Designing an antibody against the sulfur carrier protein ThiS

The target, ThiS from Pseudomonadota: MRIQVNGRPREVTATTLQALLRELGYDDQKVGTALNQEFVRDKDRDSTPLQEGDAVEIVTPRQGG

The starting antibody Fv, with heavy (HC) and light (LC) chains each numbered sequentially: VH: QVQLVQSGAEVKKPGSSVKVSCKASGGSISKQAISWVRQAPGQGLEWMGWILPFFGFTNYAQKFQGRVIITADESSNTAYMELNSLKSEDTAVYYCAKEEIEISRRLGEIAFGDFSIWGQGTMVTVSS VL: DIVLTQTPLSLPVSLGDQASISCRSSQSLLSSDGNTYLHWYLQKPGQSPKLLIYKVSNRASGVPDRFSGSGSGTDFTLKISRVEAEDLGVYFCSQQLSDDNATFGAGTKLELK

Computed backbone of the complex, before any changes:
Amino acid sequence: MRIQVNGRPREVTATTLQALLRELGYDDQKVGTALNQEFVRDKDRDSTPLQEGDAVEIVTPRQGG
Amino acid sequence: QVQLVQSGAEVKKPGSSVKVSCKASGGSISKQAISWVRQAPGQGLEWMGWILPFFGFTNYAQKFQGRVIITADESSNTAYMELNSLKSEDTAVYYCAKEEIEISRRLGEIAFGDFSIWGQGTMVTVSS
Amino acid sequence: DIVLTQTPLSLPVSLGDQASISCRSSQSLLSSDGNTYLHWYLQKPGQSPKLLIYKVSNRASGVPDRFSGSGSGTDFTLKISRVEAEDLGVYFCSQQLSDDNATFGAGTKLELK
């Protein structure tokens, strides 16, 4: 499946947002997520399906300028 | 237009705690950053910390780390600031403020900007 | 922590004067995202602070065009082209370059001579 992650194309095997975070190595980090410009809560990530061409943002609060 | 209304003035003894509320109207606090800023009498402004309720993010100024707890109740559209182990130098007006955020998609970051809307302030007096 | 130094601390004026307030940062406020996170607030007596200028030079909604901000890096200026009675109060600059460090200048009191 081809998606965008933080504006960069990625080939992924994940089918949900939570599985994507696990595949990309974020499973032990506190992050914010959006799917197609809509924020998705941590608790809802397992039930949020990914589709071909989706845009995912994975974000953290900025530390240091 | 969002408005922030804070709880009333409090008088506290040293060593006690205070919890100030900040209720939003005209918009949800869930996807907004709420910051807390205090001002001692005749003094400048001092930032204490922020909360972004939707993701459960919080952070605190180093000075207050371990003494301040910032929370939010999304069902009541209210943010809270609790300050523990009060001292006389904690006597101040405590403000909540809506903090503007920006998402840098390329950098994967949430940037924090200006304080666009302020509550009316809550006077907390700490005296023996 | 980033220190913001405001000058002057007190600025006596007559109505109609031009006023200029300086804010100097102990380090650059330019972020890697290209923004400069320097903001200006006015606090009138007995009131909460109100946003005037964000990111150096952008006027907040409802702020008259007699207010302007300028500067870059570490040196910033707020100007009022013609002071009105409603402009009296204390002006603060602020920065939040990172999520755990927001600071304010000590304030500049704009007051009548």

All structures here were modeled, and every effect on binding is a prediction rather than a measurement.

The first design combined HC S30->Y and HC F57->Q. HC S30 had only grazed target R41, while HC F57 lay against target K30, V31, G32 and P61. The pair came out far behind the starting sequence in the prediction, and the model could not settle on a reliable binding position. Trading a broad aromatic face for a polar amide may have weakened the packing, though either mutation could have been responsible.

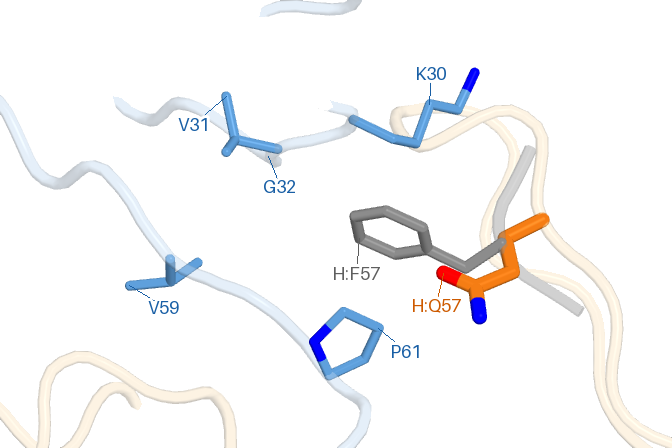
HC F57->Q near target K30, V31, G32 and P61, with the old side chain in gray, the new one in orange and target residues in blue. Throughout, dashed lines are the polar contacts of just the one model drawn; the text follows the consensus of the predictions, so the two can differ.

Next came HC F55->V and HC G108->P. HC F55 had covered target G32, T33 and F39, and HC G108 had made a backbone hydrogen bond with target T60. This was a far poorer predicted binder, again without a trustworthy placement. Valine has much less reach than phenylalanine, and proline restricts the backbone and lacks an amide hydrogen, so both could have disrupted the fit.

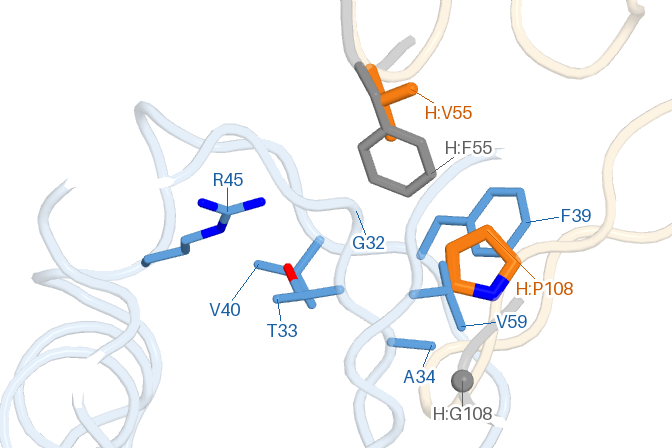
HC F55->V and HC G108->P laid onto the earlier design's pose, with target G32, T33, F39 and V59.

HC F54->W was paired with LC Y37->H. The phenylalanine had rested on target F39, V40 and R41, and the tyrosine on target R62. The prediction put this design far behind. Tryptophan lost touch with target R41, histidine hardly reached target R62, and LC L97 lost its hydrogen bond to that arginine. One ring may have been too bulky and the other too small.

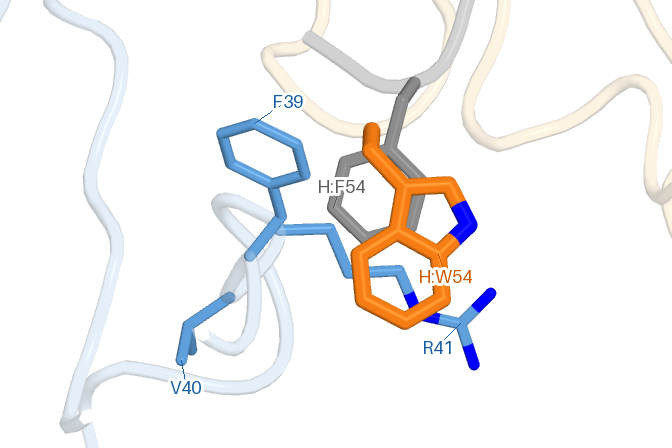
HC F54->W beside target F39, V40 and R41.

HC R106->L and LC S31->A replaced an arginine that skimmed target N6 and a serine that hydrogen bonded to target R62. The design came out ahead in the prediction and became the parent sequence. HC L106 packed against target G7 and made a backbone hydrogen bond to target R8, while HC I103 reached target V59. LC A31 gave up the serine's bond, so the benefit plausibly came from leucine, a compact, uncharged neighbor for the positive target R8.

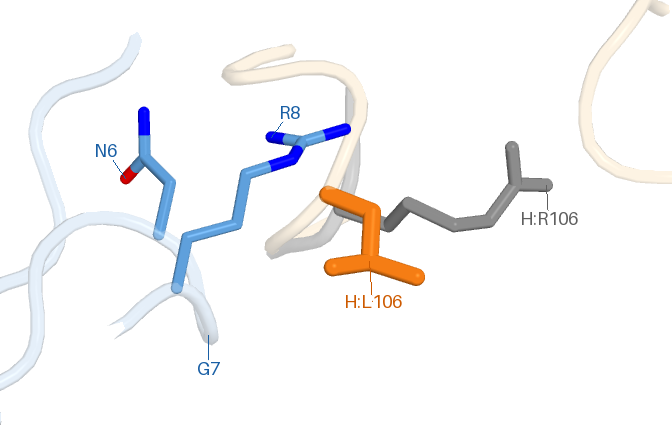
HC R106->L near target N6, G7 and R8.

The following design carried HC F55->L and LC L97->F. HC F55 had lain over target G32, T33 and F39, and the backbone of LC L97 had bonded to target R62. It was a much poorer predicted binder. LC F97 kept that bond and reached target G64 and G65, but HC L55 lost target T33, and nearby packing on target F39 and V59 thinned. A flat ring probably suited HC position 55 better than a branched chain.

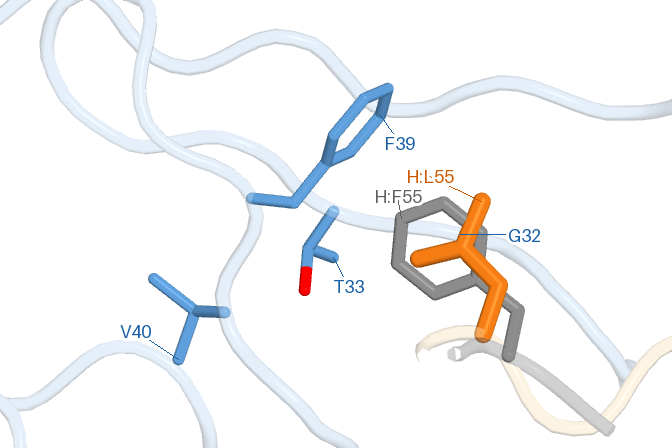
HC F55->L with target G32, T33, F39 and V40.

HC L106->M and LC S98->D altered the leucine at target G7 and R8 and a serine touching target Q63. Together they came out behind in the prediction. Methionine packed on both target residues but lost the hydrogen bond to target R8, while aspartate bonded to the backbone of target G64. The contacts did not clearly explain the decline.

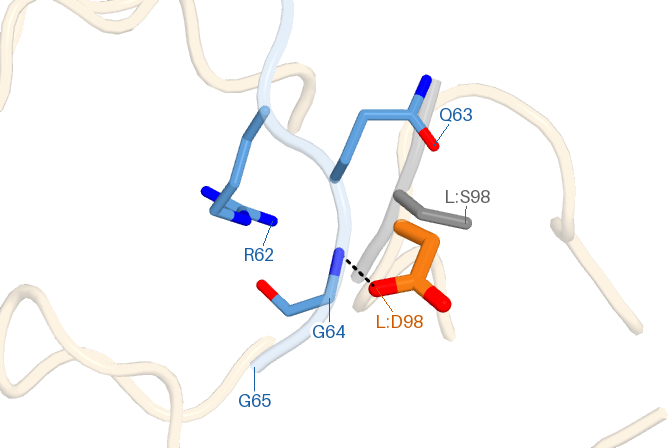
LC S98->D alongside target R62, Q63, G64 and G65.

HC F57->M arrived with LC Q27->Y. HC F57 had spanned target K30, V31, G32 and P61, whereas LC Q27 had no lasting contact. The result was a poorer predicted binder. The tyrosine found no partner either, and methionine lost target G32. Glycine leaves its backbone exposed, and a flexible chain likely covered it less well than a ring.

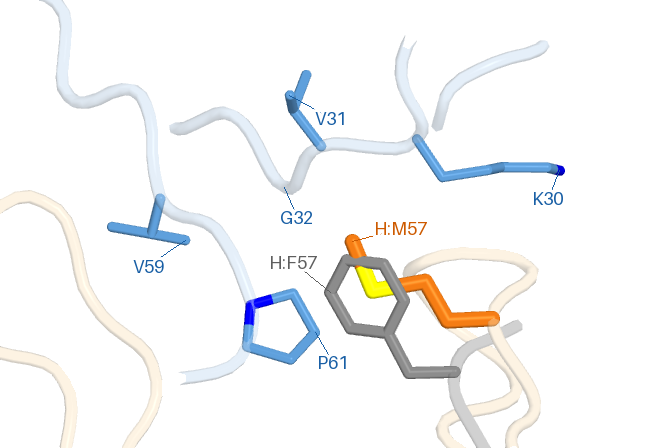
HC F57->M among target K30, V31, G32 and P61.

LC S32->R and LC D99->S came next. LC S32 had no steady partner, and LC D99 had touched target P61 and bonded backbone to backbone with target R62. This design was a better predicted binder and took over as the parent sequence. LC R32 reached the target's tail, hydrogen bonding to the backbone of Q63 and G65. LC S99 kept the aspartate's contacts and added a bond to the backbone of target R62. A firmer hold on the tail apparently outweighed a lost salt bridge between HC R105 and target E57.

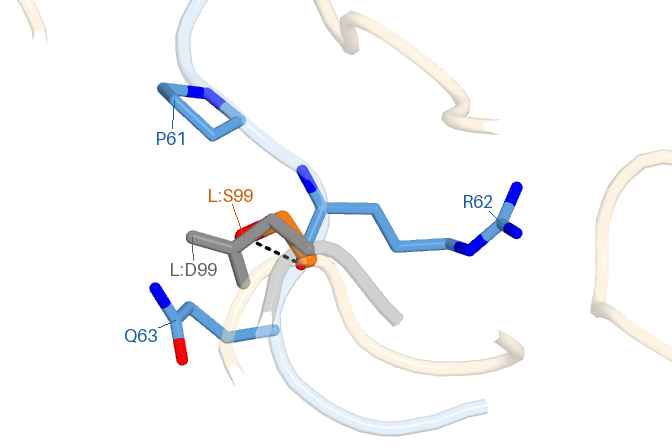
LC D99->S next to target P61, R62 and Q63.

HC G56->V and LC Y37->F changed a glycine that brushed target K30 and the tyrosine against target R62. The design came out level in the prediction, and the parent sequence stayed. Both new residues made the same contacts as the old, which suggested that the ring at LC position 37 mattered more than its hydroxyl.

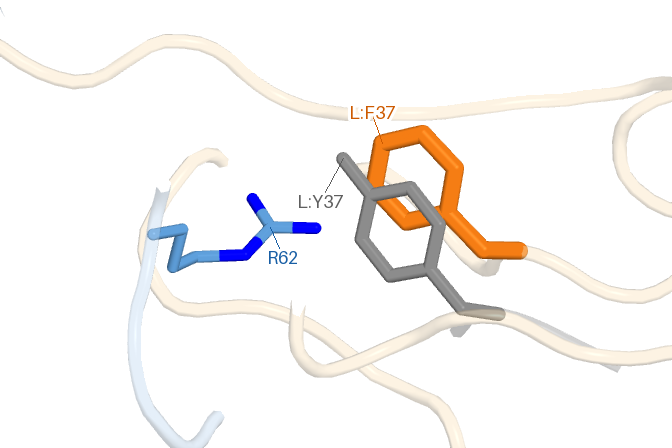
LC Y37->F beside target R62.

In another design, HC F57->D accompanied LC D33->E. The phenylalanine had covered target K30, V31, G32 and P61, and the aspartate had formed a salt bridge with target R62. Predicted binding was far poorer. Glutamate preserved the bridge, but HC D57 touched only target K30, and HC F54 slipped off target V40 and R41. A short, charged side chain on a largely nonpolar patch was the likelier cause.

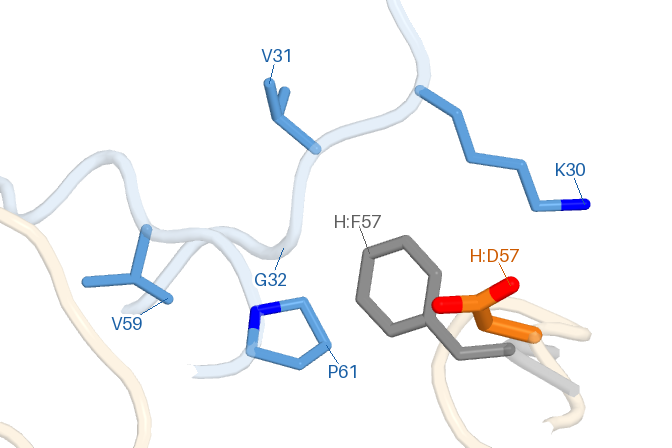
HC F57->D with target K30, V31, G32 and P61.

LC S98->F and LC S99->R enlarged neighboring serines that had touched target Q63 and P61 and bonded to the backbone of target G64 and R62, respectively. They came out behind in the prediction. Phenylalanine packed along target R62 to G64, but hydrogen bonds from both positions disappeared, as did the hold of LC R32 on target Q63 and G65. The added bulk may have displaced the tail.

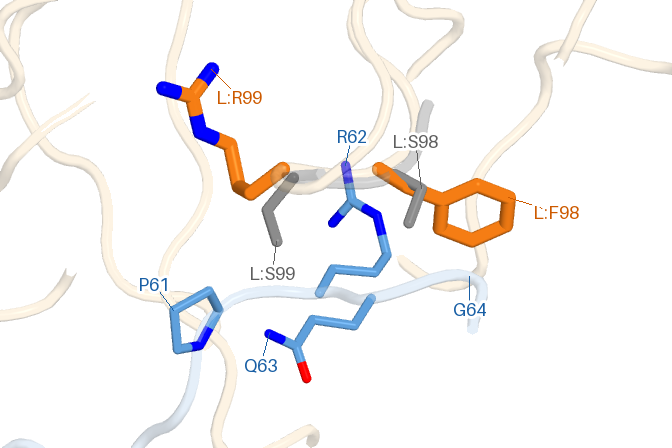
LC S98->F and LC S99->R along target P61, R62, Q63 and G64.

HC P53->V and HC F55->Y replaced a proline with no regular target contact and the ring on target G32 and F39. This made a poorer predicted binder. Valine still had no partner, and tyrosine added target V59, but HC F57 lost target G32 and HC K31 lost target F39. Either the extra hydroxyl or the loss of proline's stiffness could have shifted the loop.

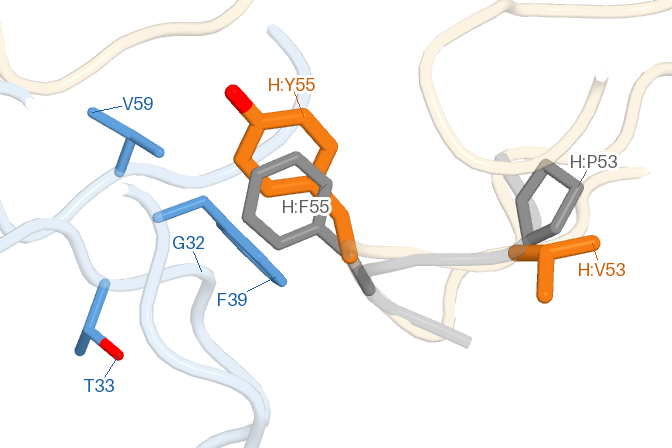
HC F55->Y and HC P53->V near target G32, T33, F39 and V59.

HC L106->R restored the original arginine alongside LC S99->P. The leucine had packed on target G7, and the serine had touched target P61 and hydrogen bonded with target R62. The design came out far behind in the prediction. Arginine again merely skimmed target N6. Proline, with neither an amide hydrogen nor a hydroxyl, lost the bonds to target R62, and LC R32 lost its bonds to the tail. Both earlier gains seemed to have been undone.

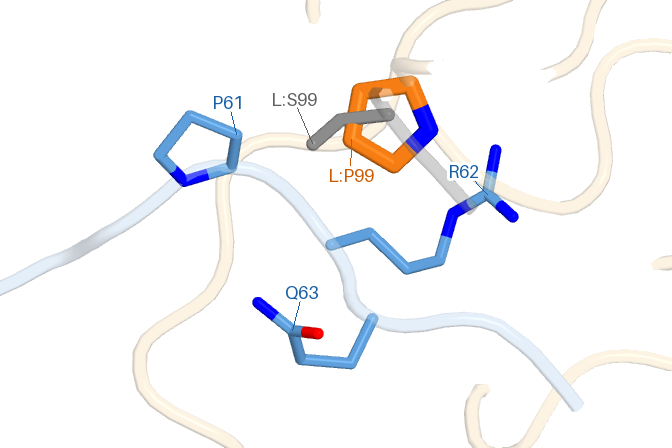
LC S99->P beside target P61, R62 and Q63.

HC F54->I was combined with HC I110->L. HC F54 had rested on target F39, V40 and R41, while HC I110 had packed on target V59 and T60 and made backbone bonds with target T60 and R62. A better predicted binder emerged and became the parent sequence. HC I54 let go of target V40. HC L110 kept the backbone bonds and packed between target F39 and V59, HC I101 also reached target F39, and HC K31 formed a salt bridge with target E38. The reshaped side chains probably let the loops close around target F39.

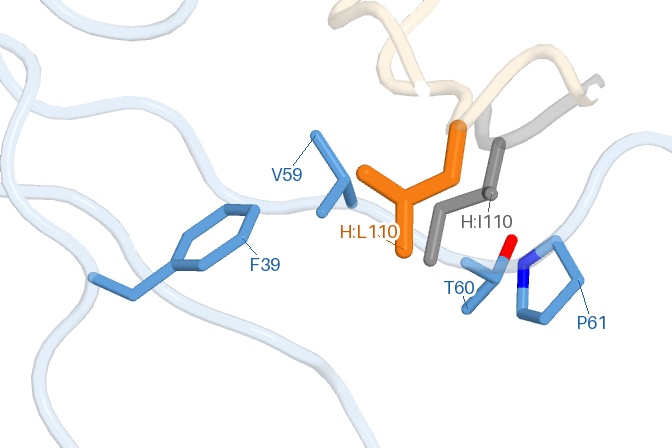
HC I110->L among target F39, V59, T60 and P61.

HC I54->L and HC F57->L put leucines in place of the isoleucine on target F39 and R41 and the ring on target K30, V31, G32 and P61. The prediction left this design far behind. HC L54 kept its contacts and gained a backbone bond with target D42, but HC L57 lost target V31 and G32, and HC K31 lost target E38 and F39. As with the other replacements of HC F57, the missing ring was a likely cause.

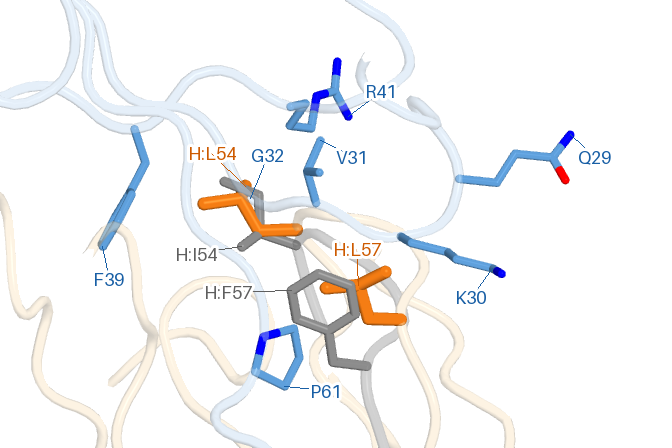
HC F57->L and HC I54->L near target K30, V31, G32, F39, R41 and P61.

HC E109->W and LC D33->Q removed acidic residues from around target R62, which the glutamate had packed against and the aspartate had held in a salt bridge. They gave a poorer predicted binder. Tryptophan only brushed target V59, T60 and Q63, and glutamine made no stable contact. The arginine presumably missed its negative partners.

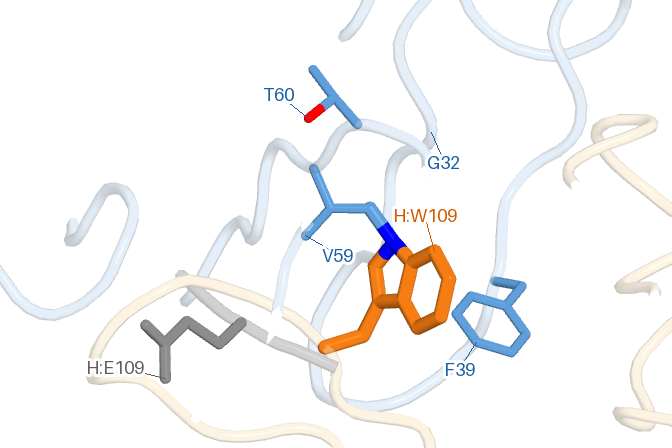
HC E109->W with target F39, V59 and T60, the old binder laid onto the new pose.

HC I54->F was tried with LC A31->Y. The isoleucine had packed on target F39 and R41, and the alanine had lightly touched target R62 and G65. This design came out behind in the prediction. Phenylalanine regained target V40, and tyrosine packed on target R62 and G64 and bonded to the backbone of target Q63. However, HC K31 lost target E38, HC I101 lost target F39, and LC R32 lost its bond with target G65. The larger rings may have crowded out their neighbors.

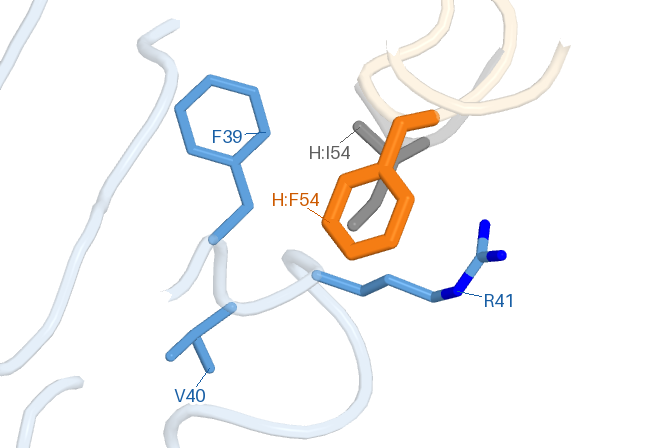
HC I54->F beside target F39, V40 and R41.

The best design overall carried HC F54->I, HC R106->L, HC I110->L, LC S31->A, LC S32->R and LC D99->S. It was a far better predicted binder than the start, with a confidently modeled interface.

Its sequence: VH: QVQLVQSGAEVKKPGSSVKVSCKASGGSISKQAISWVRQAPGQGLEWMGWILPIFGFTNYAQKFQGRVIITADESSNTAYMELNSLKSEDTAVYYCAKEEIEISRLLGELAFGDFSIWGQGTMVTVSS VL: DIVLTQTPLSLPVSLGDQASISCRSSQSLLARDGNTYLHWYLQKPGQSPKLLIYKVSNRASGVPDRFSGSGSGTDFTLKISRVEAEDLGVYFCSQQLSSDNATFGAGTKLELK

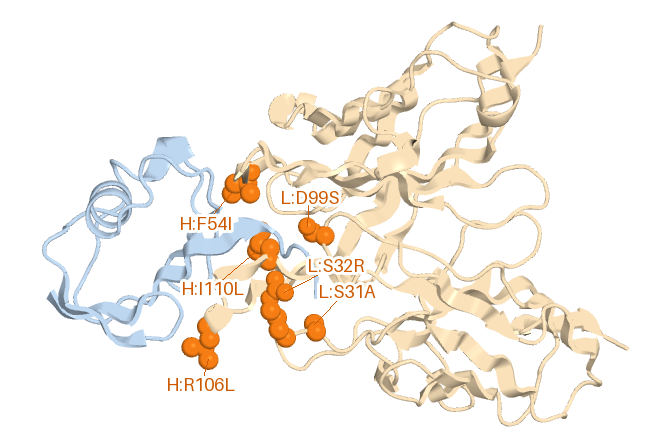
The whole final complex, with the target in pale blue, the binder in pale orange and side chains that differ from the start as orange spheres.

Because mutations came in pairs, their individual effects remain inferences. On the target's body, the predictions favor nonpolar packing: phenylalanines at HC 55 and 57 over target G32 and its neighbors, aliphatic HC I54, I101, I103 and L110 around target F39, and HC L106 against target G7. Salt bridges flank this core, joining HC K31, E74 and R105 to target E38, R41 and E57, respectively.

Along the target's tail, the predictions favor backbone hydrogen bonds from HC G108, HC L110 and LC S99, an acidic LC D33 and a six-membered ring at LC 37 beside target R62, and LC R32 reaching target G65. Small residues at LC 31, 98 and 99 appear to leave room for this arrangement. The changes to avoid, by these predictions, are replacing either HC phenylalanine, removing the negative charge around target R62, adding bulk beside the tail, and putting proline where the backbone makes a hydrogen bond.